Design review of a minibinder against ExsC

The binder covers a mostly helical face of ExsC, the transcriptional anti-antiactivator of Pseudomonas aeruginosa. The middle of this face is rich in aromatic side chains, and charged and polar residues line its rim. Against it, the 93-residue minibinder lays a four-stranded sheet. All structures and outcomes here reflect how a computational model sees the interface, and none is a laboratory measurement.

Target sequence: MDLTSKVNRLLAEFAGRIGLPSLSLDEEGMASLLFDEQVGVTLLLLAERERLLLEADVAGIDVLGEGIFRQLASFNRHWHRFDLHFGFDELTGKVQLYAQILAAQLTLECFEATLANLLDHAEFWQRLLPCDSDREAVAAVGMRV

Starting binder sequence: GIVIRIGNRYTNYARIGVRRLPEEKADEVILRSRELIERSRLPIELVVLENESEDPETGERLKTLVLIFEFDPSISDEDIEDFLDDILAIILN

Computed backbone of the complex, before any changes:
Amino acid sequence: MDLTSKVNRLLAEFAGRIGLPSLSLDEEGMASLLFDEQVGVTLLLLAERERLLLEADVAGIDVLGEGIFRQLASFNRHWHRFDLHFGFDELTGKVQLYAQILAAQLTLECFEATLANLLDHAEFWQRLLPCDSDREAVAAVGMRV
Amino acid sequence: GIVIRIGNRYTNYARIGVRRLPEEKADEVILRSRELIERSRLPIELVVLENESEDPETGERLKTLVLIFEFDPSISDEDIEDFLDDILAIILN
Repeated sequence: MDLTSKVNRLLAEFAGRIGLPSLSLDEEGMASLLFDEQVGVTLLLLAERERLLLEADVAGIDVLGEGIFRQLASFNRHWHRFDLHFGFDELTGKVQLYAQILAAQLTLECFEATLANLLDHAEFWQRLLPCDSDREAVAAVGMRV
Repeated sequence: GIVIRIGNRYTNYARIGVRRLPEEKADEVILRSRELIERSRLPIELVVLENESEDPETGERLKTLVLIFEFDPSISDEDIEDFLDDILAIILN
């Protein structure tokens, strides 16, 4: 069975577990999902590199403060602990989080665990990074001590 | 605000983000958090991420902290909750 067929069988099984009618890669090797109405995730099969890439949208560059790039780079220093890293998609103007799964290690359990880890981080950073949130009273809370 | 994300059934992480702390308070939070981990004797790892800024009106130096705690799977949910409550007490006090 070729890799695309293997991935599509895995995605069909996943879709069944979460109640989607279907899920498969398009002609470009991509599929898109939206979790909890907030976290967009793109799946991309890199067939020549024998791996599945998972990309979660975090924040548009327009809502980010100038000083956040050092923090993102510091997170990336720890890529080996979290199996995630940040990047910037110049076409969409979005900061994204990336995970990947080697085709040789691709099982439903591995896919679900990787996706859950990706979503967990993406949701956190979506709430933290934008500088226009009304919830920026953090310094006041810390200062009240 | 404080942003907290405790892991789901597939992850054993907690993340606490604290925006715009005075620099001295941020350094204190980091130190006390590491001391808490040591006293707990729990297998907890901590990654600290910092972003520096300046209050545009006062010139005060501020930090945004992200504390990422990785909990060994052996640690109970009760111990995790108690630990995070203690961390929040450090941040708020």

At the start, binder V47, L49, V66 and I68, on strands 3 and 4, cover target F75, F82, F124 and W125, while binder E45 and E70 pair with target R81. On strands 1 and 2, binder V3 rests on target F124 and R127, and binder R5 and R15 form salt bridges with target D120. Each candidate is made from the best design so far and compared with it.

The first candidate carries R5->Q on strand 1, and its predicted affinity is higher. The arginine forms salt bridges with target D120 and E123. In a shifted pose, glutamine trades these for a hydrogen bond to the D120 backbone and still lies against D120 and F124. Target R127 is also nearby, so a neutral side chain may suit this patch of mixed charge. Q5 is carried forward.

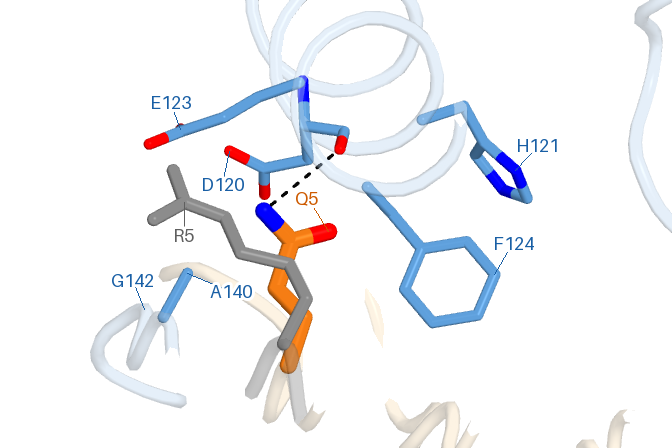
R5->Q near target D120, E123 and F124, with the old side chain gray, the new one orange and target residues blue. The close-ups each come from a single predicted structure, whose polar contacts are dashed; the description keeps to bonds found in a majority of the models.

With G17->A on strand 2, the design ranks lower. Glycine only grazes target F124 and L128, whereas the added methyl group presses on both. The pose moves, and binder V3 leaves target F124 and R127. The new contact seems to come at the expense of the fit of strand 1, and glycine stays.

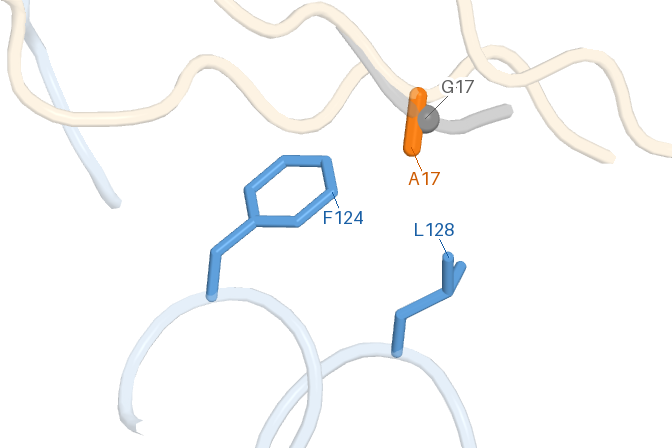
G17->A beside target F124 and L128.

V3->W/E70->V changes strands 1 and 4, and predicted binding is reduced. Beforehand, binder V3 sits against target F124, R127 and L128, and binder E70 pairs with target R81. The mutant cannot be placed reliably, so its contacts are unknown. The bulky indole, the missing charge or both could be responsible, and neither mutation is kept.

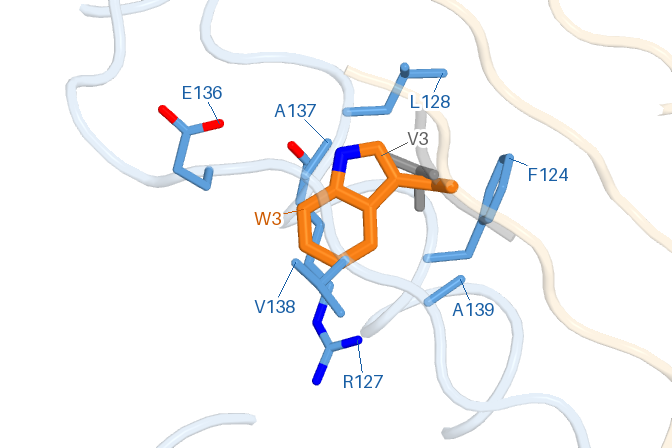
V3->W with target F124, R127, L128 and E136 to A139.

Next, Q5->E/E45->D ranks slightly lower. Binder E5 gains a salt bridge to target R127, but loses the hydrogen bond to the D120 backbone and brings a negative charge close to that aspartate. On strand 3, either acid at position 45 makes only marginal contact with target R81. The pose shifts, and repulsion may offset the new salt bridge. The pair is set aside.

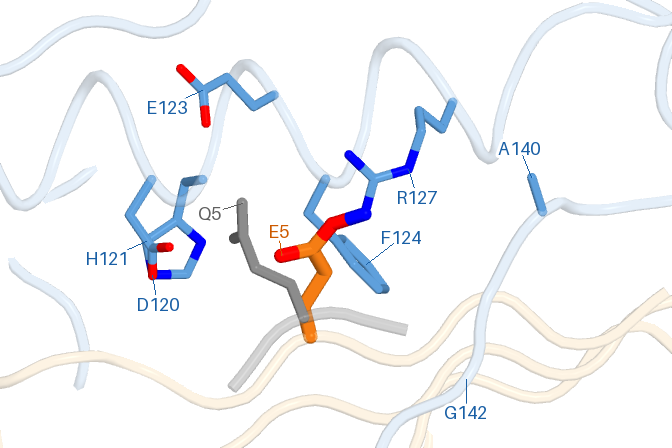
Q5->E among target D120, E123, F124 and R127.

For G17->W, the predicted effect is strongly negative. The largest side chain replaces a glycine lying just within reach of target F124 and L128, and no dependable pose emerges. Together with the alanine result, this suggests that strand 2 has little room for a side chain here. The binder retains G17.

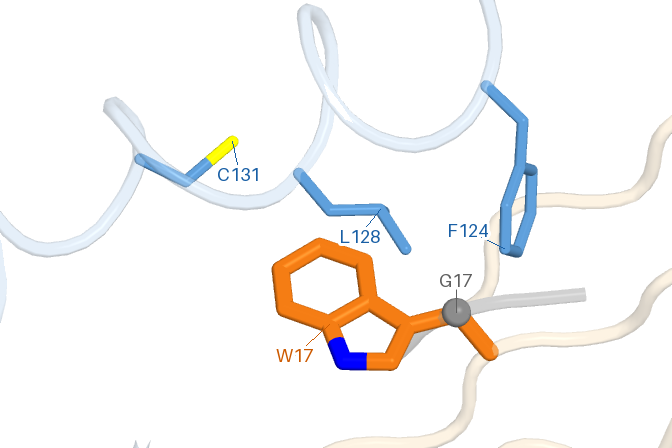
G17->W with target F124, L128 and C131.

R15->M/S53->R, on strands 2 and 3, improves predicted binding. Methionine gives up the arginine's hydrogen bond to target H121 but stays against H121 and F124, rings that plausibly suit a flexible, nonpolar chain. Binder R53 reaches target C131, where serine had no lasting contact, and the backbone of binder I4 gains a hydrogen bond to target R127. The contributions of the mutations cannot be separated, and both are carried forward.

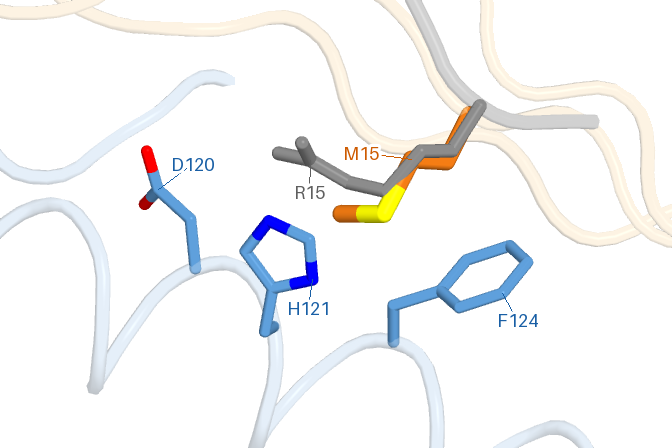
R15->M beside target D120, H121 and F124.

On its own, E45->D leaves predicted binding essentially unchanged. In the best design so far, binder E45 forms a salt bridge with target R81, which the shorter aspartate scarcely reaches. That bridge appears dispensable, perhaps because binder E70 also engages R81. The design continues with E45.

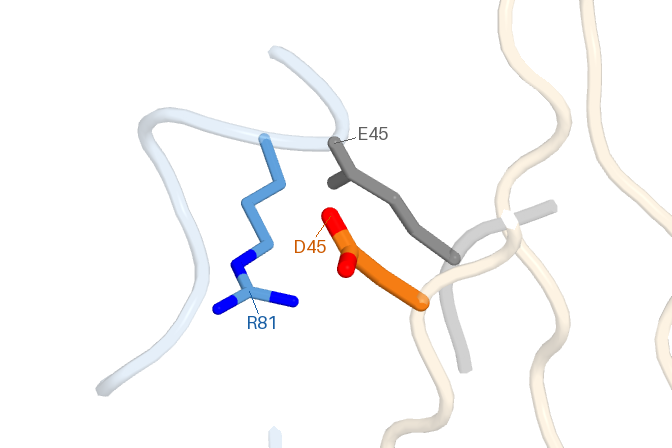
E45->D next to target R81.

The reversion Q5->R ranks lower. Glutamine hydrogen-bonds to target D120 and R127 and lies on F124. With arginine the pose changes, and position 5 instead makes backbone hydrogen bonds with A139 and V141 in the target's C-terminal tail. Binder V3 and I4 both lose their hold on target R127. Tail contacts seem a poor exchange for those on the helix, and Q5 remains.

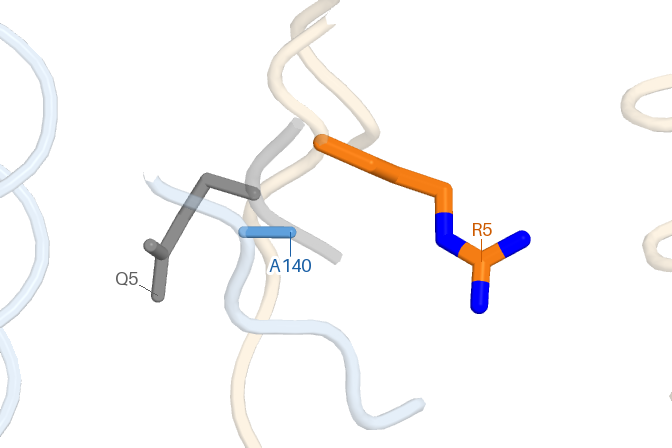
Q5->R near target A140, with the old binder laid onto the new pose.

I2->Y/G7->N, in strand 1 and the following loop, has lower predicted affinity. Isoleucine has no stable partner on the target, and tyrosine only brushes target R127. Asparagine adds a hydrogen bond to target N117, where glycine merely skirted D120. However, the binder shifts, losing the hydrogen bonds from its I4 to target R127 and from its N8 to target D120. Either mutation could cause this, and both are dropped.

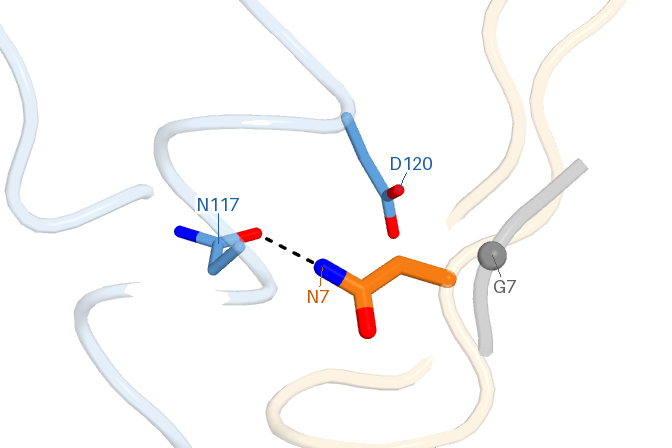
G7->N beside target N117 and D120.

Shortening an acid on strand 4 with E70->D has a negative predicted effect. Glutamate forms a salt bridge with target R81 and leans on F82. Aspartate keeps only a faint contact with R81, and the pose moves. Since the charge is the same, reach is the likely difference, and E70 is retained.

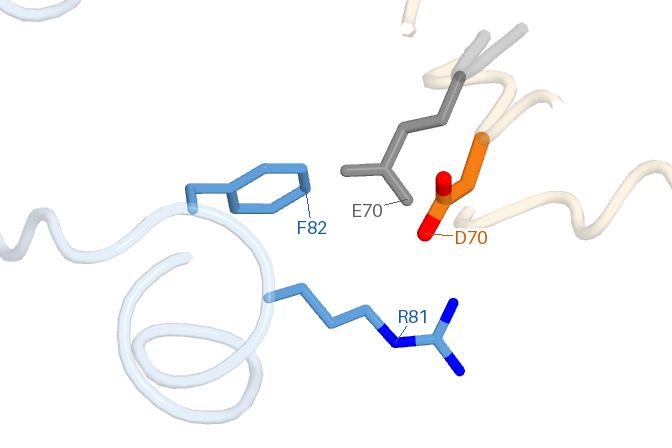
E70->D with target R81 and F82.

E52->P, on strand 3, ranks slightly higher. The glutamate hardly meets target E66, and proline makes no consistent contact with the target, so the contacts do not explain the gain. Proline may restrain the local backbone, though that is conjecture. P52 joins the best design so far.

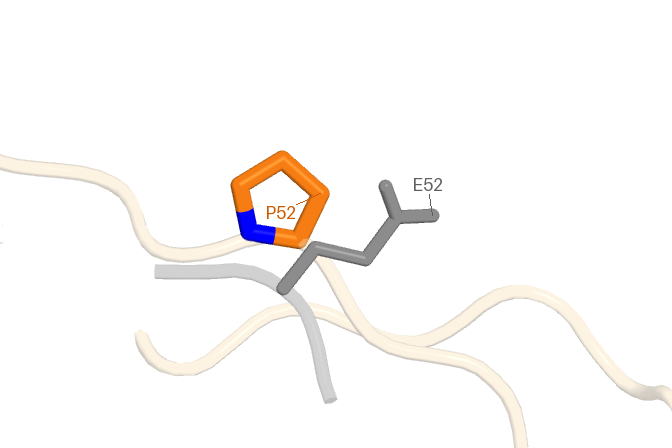
E52->P, with no target residue close enough to be drawn.

When Q5->E is made alone, predicted binding is reduced. Glutamine's hydrogen bonds to target D120 and R127 give way to a salt bridge with R127, but the new carboxylate sits close to target D120 and E123. An amide can both donate and accept hydrogen bonds without such repulsion, which may be why it outranks both charged residues here. Q5 stays.

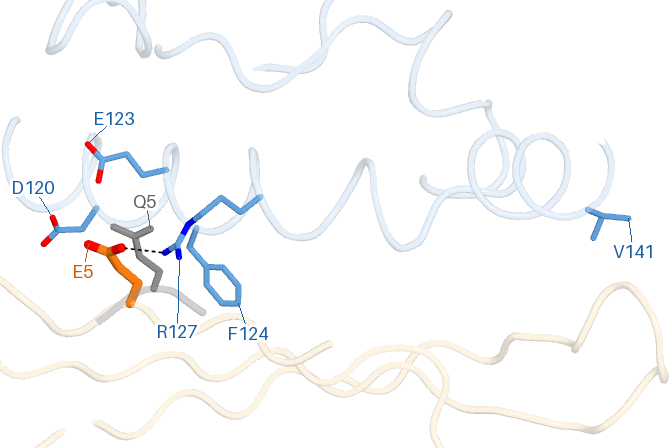
Q5->E near target D120, E123, F124 and R127.

The loop mutation N8->H lowers predicted affinity. Asparagine touches the target only lightly, while histidine lies against target A116, D120 and R144 and hydrogen-bonds to D120 and the M143 backbone. Elsewhere, binder Q5 loses its hydrogen bond to target R127, and binder Y10 and R19 lose their packing against target A116 and L128, respectively. These losses may outweigh the local gains, and the mutation is not kept.

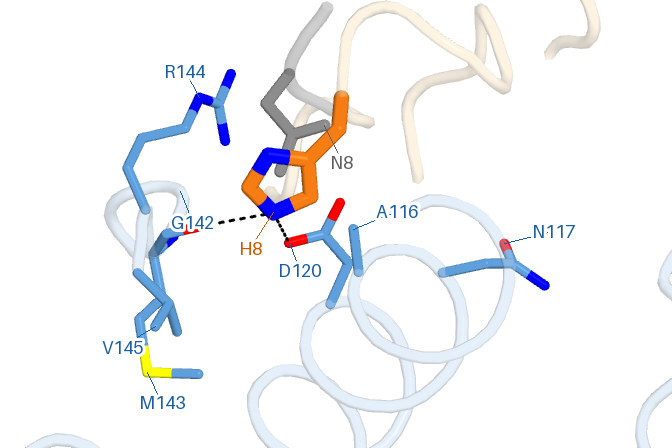
N8->H among target A116, D120, M143 and R144.

With Y13->E/E45->D, on strands 2 and 3, predicted affinity is higher. Tyrosine hydrogen-bonds to target N117 and rests on H121, whereas glutamate hydrogen-bonds directly to H121. Binder D45 now forms a salt bridge with target R81, which E45 scarcely reaches in the best design so far. The earlier neutral result for E45->D points toward E13, but the background differs and the mutations may cooperate. Both are carried forward.

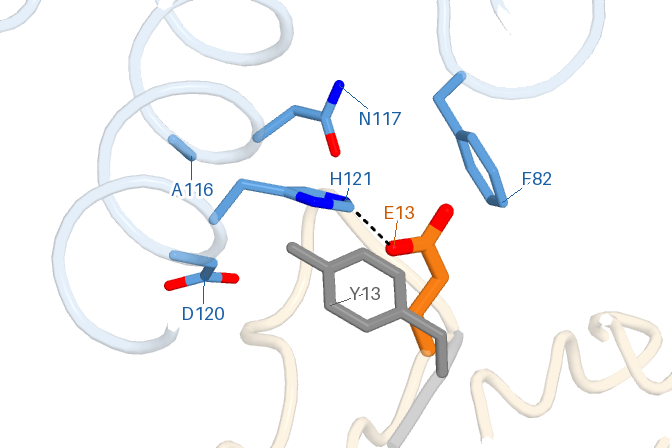
Y13->E with target F82, N117, D120 and H121.

Y10->L/E70->Q ranks lower. In the binder loop, leucine stays on target A113 and A116 but lacks the tyrosine's hydrogen bond and packing with E112. On strand 4, glutamine still touches target F82, but a hydrogen bond to the R81 backbone replaces the salt bridge. Binder N51 also loses target Q71. Any of these polar losses could matter, and the pair is discarded.

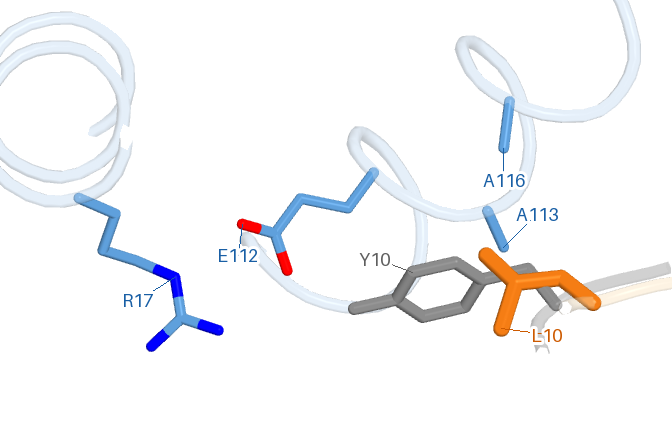
Y10->L near target R17, E112, A113 and A116.

For V3->Y/T64->Y, on strands 1 and 4, predicted affinity is far lower. Both original residues touch target L128. Binder Y3 keeps target R127 and L128 but loses F124, while binder Y64 leaves L128 to hydrogen-bond with target D134 and E136. The rings may be too large for the space around L128, although neither is tested alone. V3 and T64 remain.

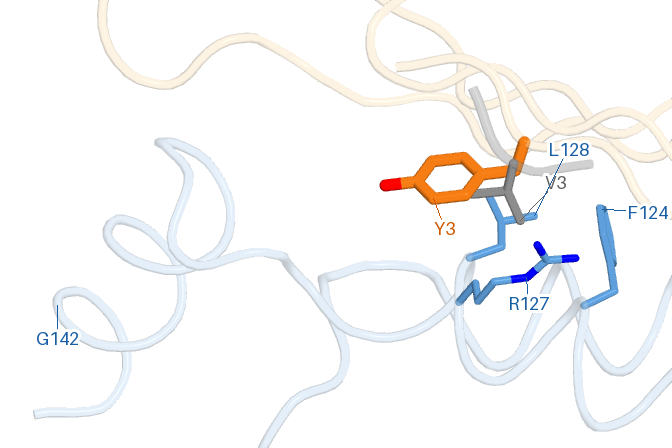
V3->Y beside target F124, R127 and L128.

The strand 1 pair I2->Y/I4->N has a large negative predicted effect. Binder I2 has no persistent target contact, and I4 bonds to target R127 through its backbone. The mutant yields no trustworthy pose, so contacts cannot explain the drop. One possibility is that the I4 side chain supports the binder's own fold, a role asparagine would fill poorly. Neither mutation is adopted.

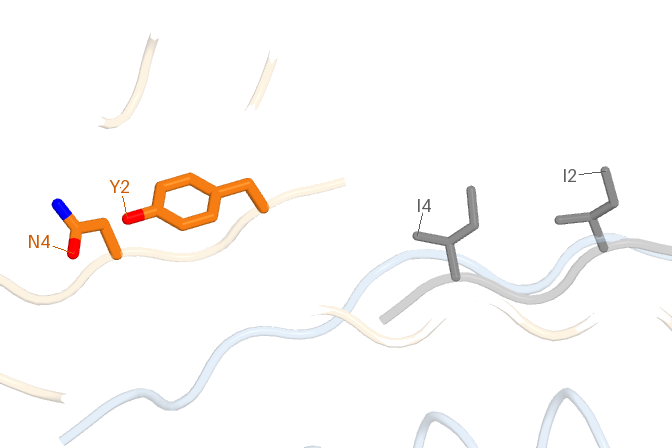
I2->Y/I4->N, with the old binder laid onto the new pose and no target residue close enough to be drawn.

The best design overall is the one produced by Y13->E/E45->D, and it differs from the start by R5->Q/Y13->E/R15->M/E45->D/E52->P/S53->R. It ranks far higher than the starting design, and its interface is predicted with confidence.

Final binder sequence: GIVIQIGNRYTNEAMIGVRRLPEEKADEVILRSRELIERSRLPIDLVVLENPREDPETGERLKTLVLIFEFDPSISDEDIEDFLDDILAIILN

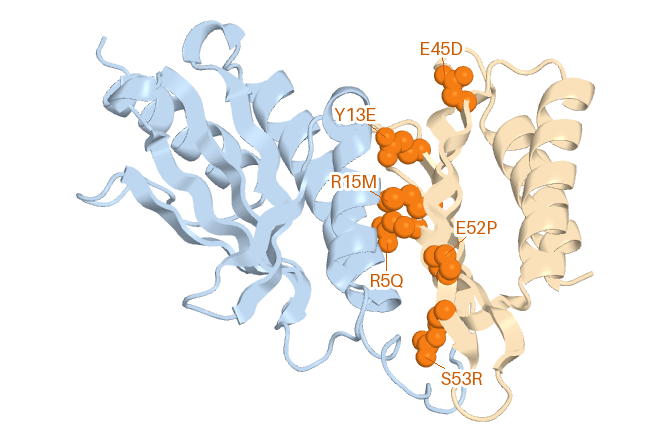
The whole final complex, with the target pale blue, the binder pale orange and the side chains that differ from the start as orange spheres.

On this face of ExsC, the predictions favor a sheet with nonpolar side chains of modest size over the aromatic center. Binder V47, L49, V66 and I68 cover target F75, F82, F124 and W125, though their role is inferred from contacts alone. Binder V3, M15 and T64 extend that cover across target H121, F124 and L128, and glycine is preferred at binder position 17.

At the rim, the predictions favor a neutral amide at binder position 5, between target D120, E123 and R127, and a glutamate at binder position 70 long enough to reach target R81. Either acid serves at binder position 45. The best design also has hydrogen bonds from its E13 to target H121, its Y10 to target E112, its I4 backbone to target R127, and its R19 to the target backbone around L128. The predictions argue against a charge at binder position 5, a shorter acid at 70, added bulk at 17 and, on the evidence of paired mutations, large rings at 3 and 64 or a polar residue at 4. Extra contacts with the target's tail are not favored when they come with a weaker modelled grip of strand 1 on the helix carrying target F124 and R127.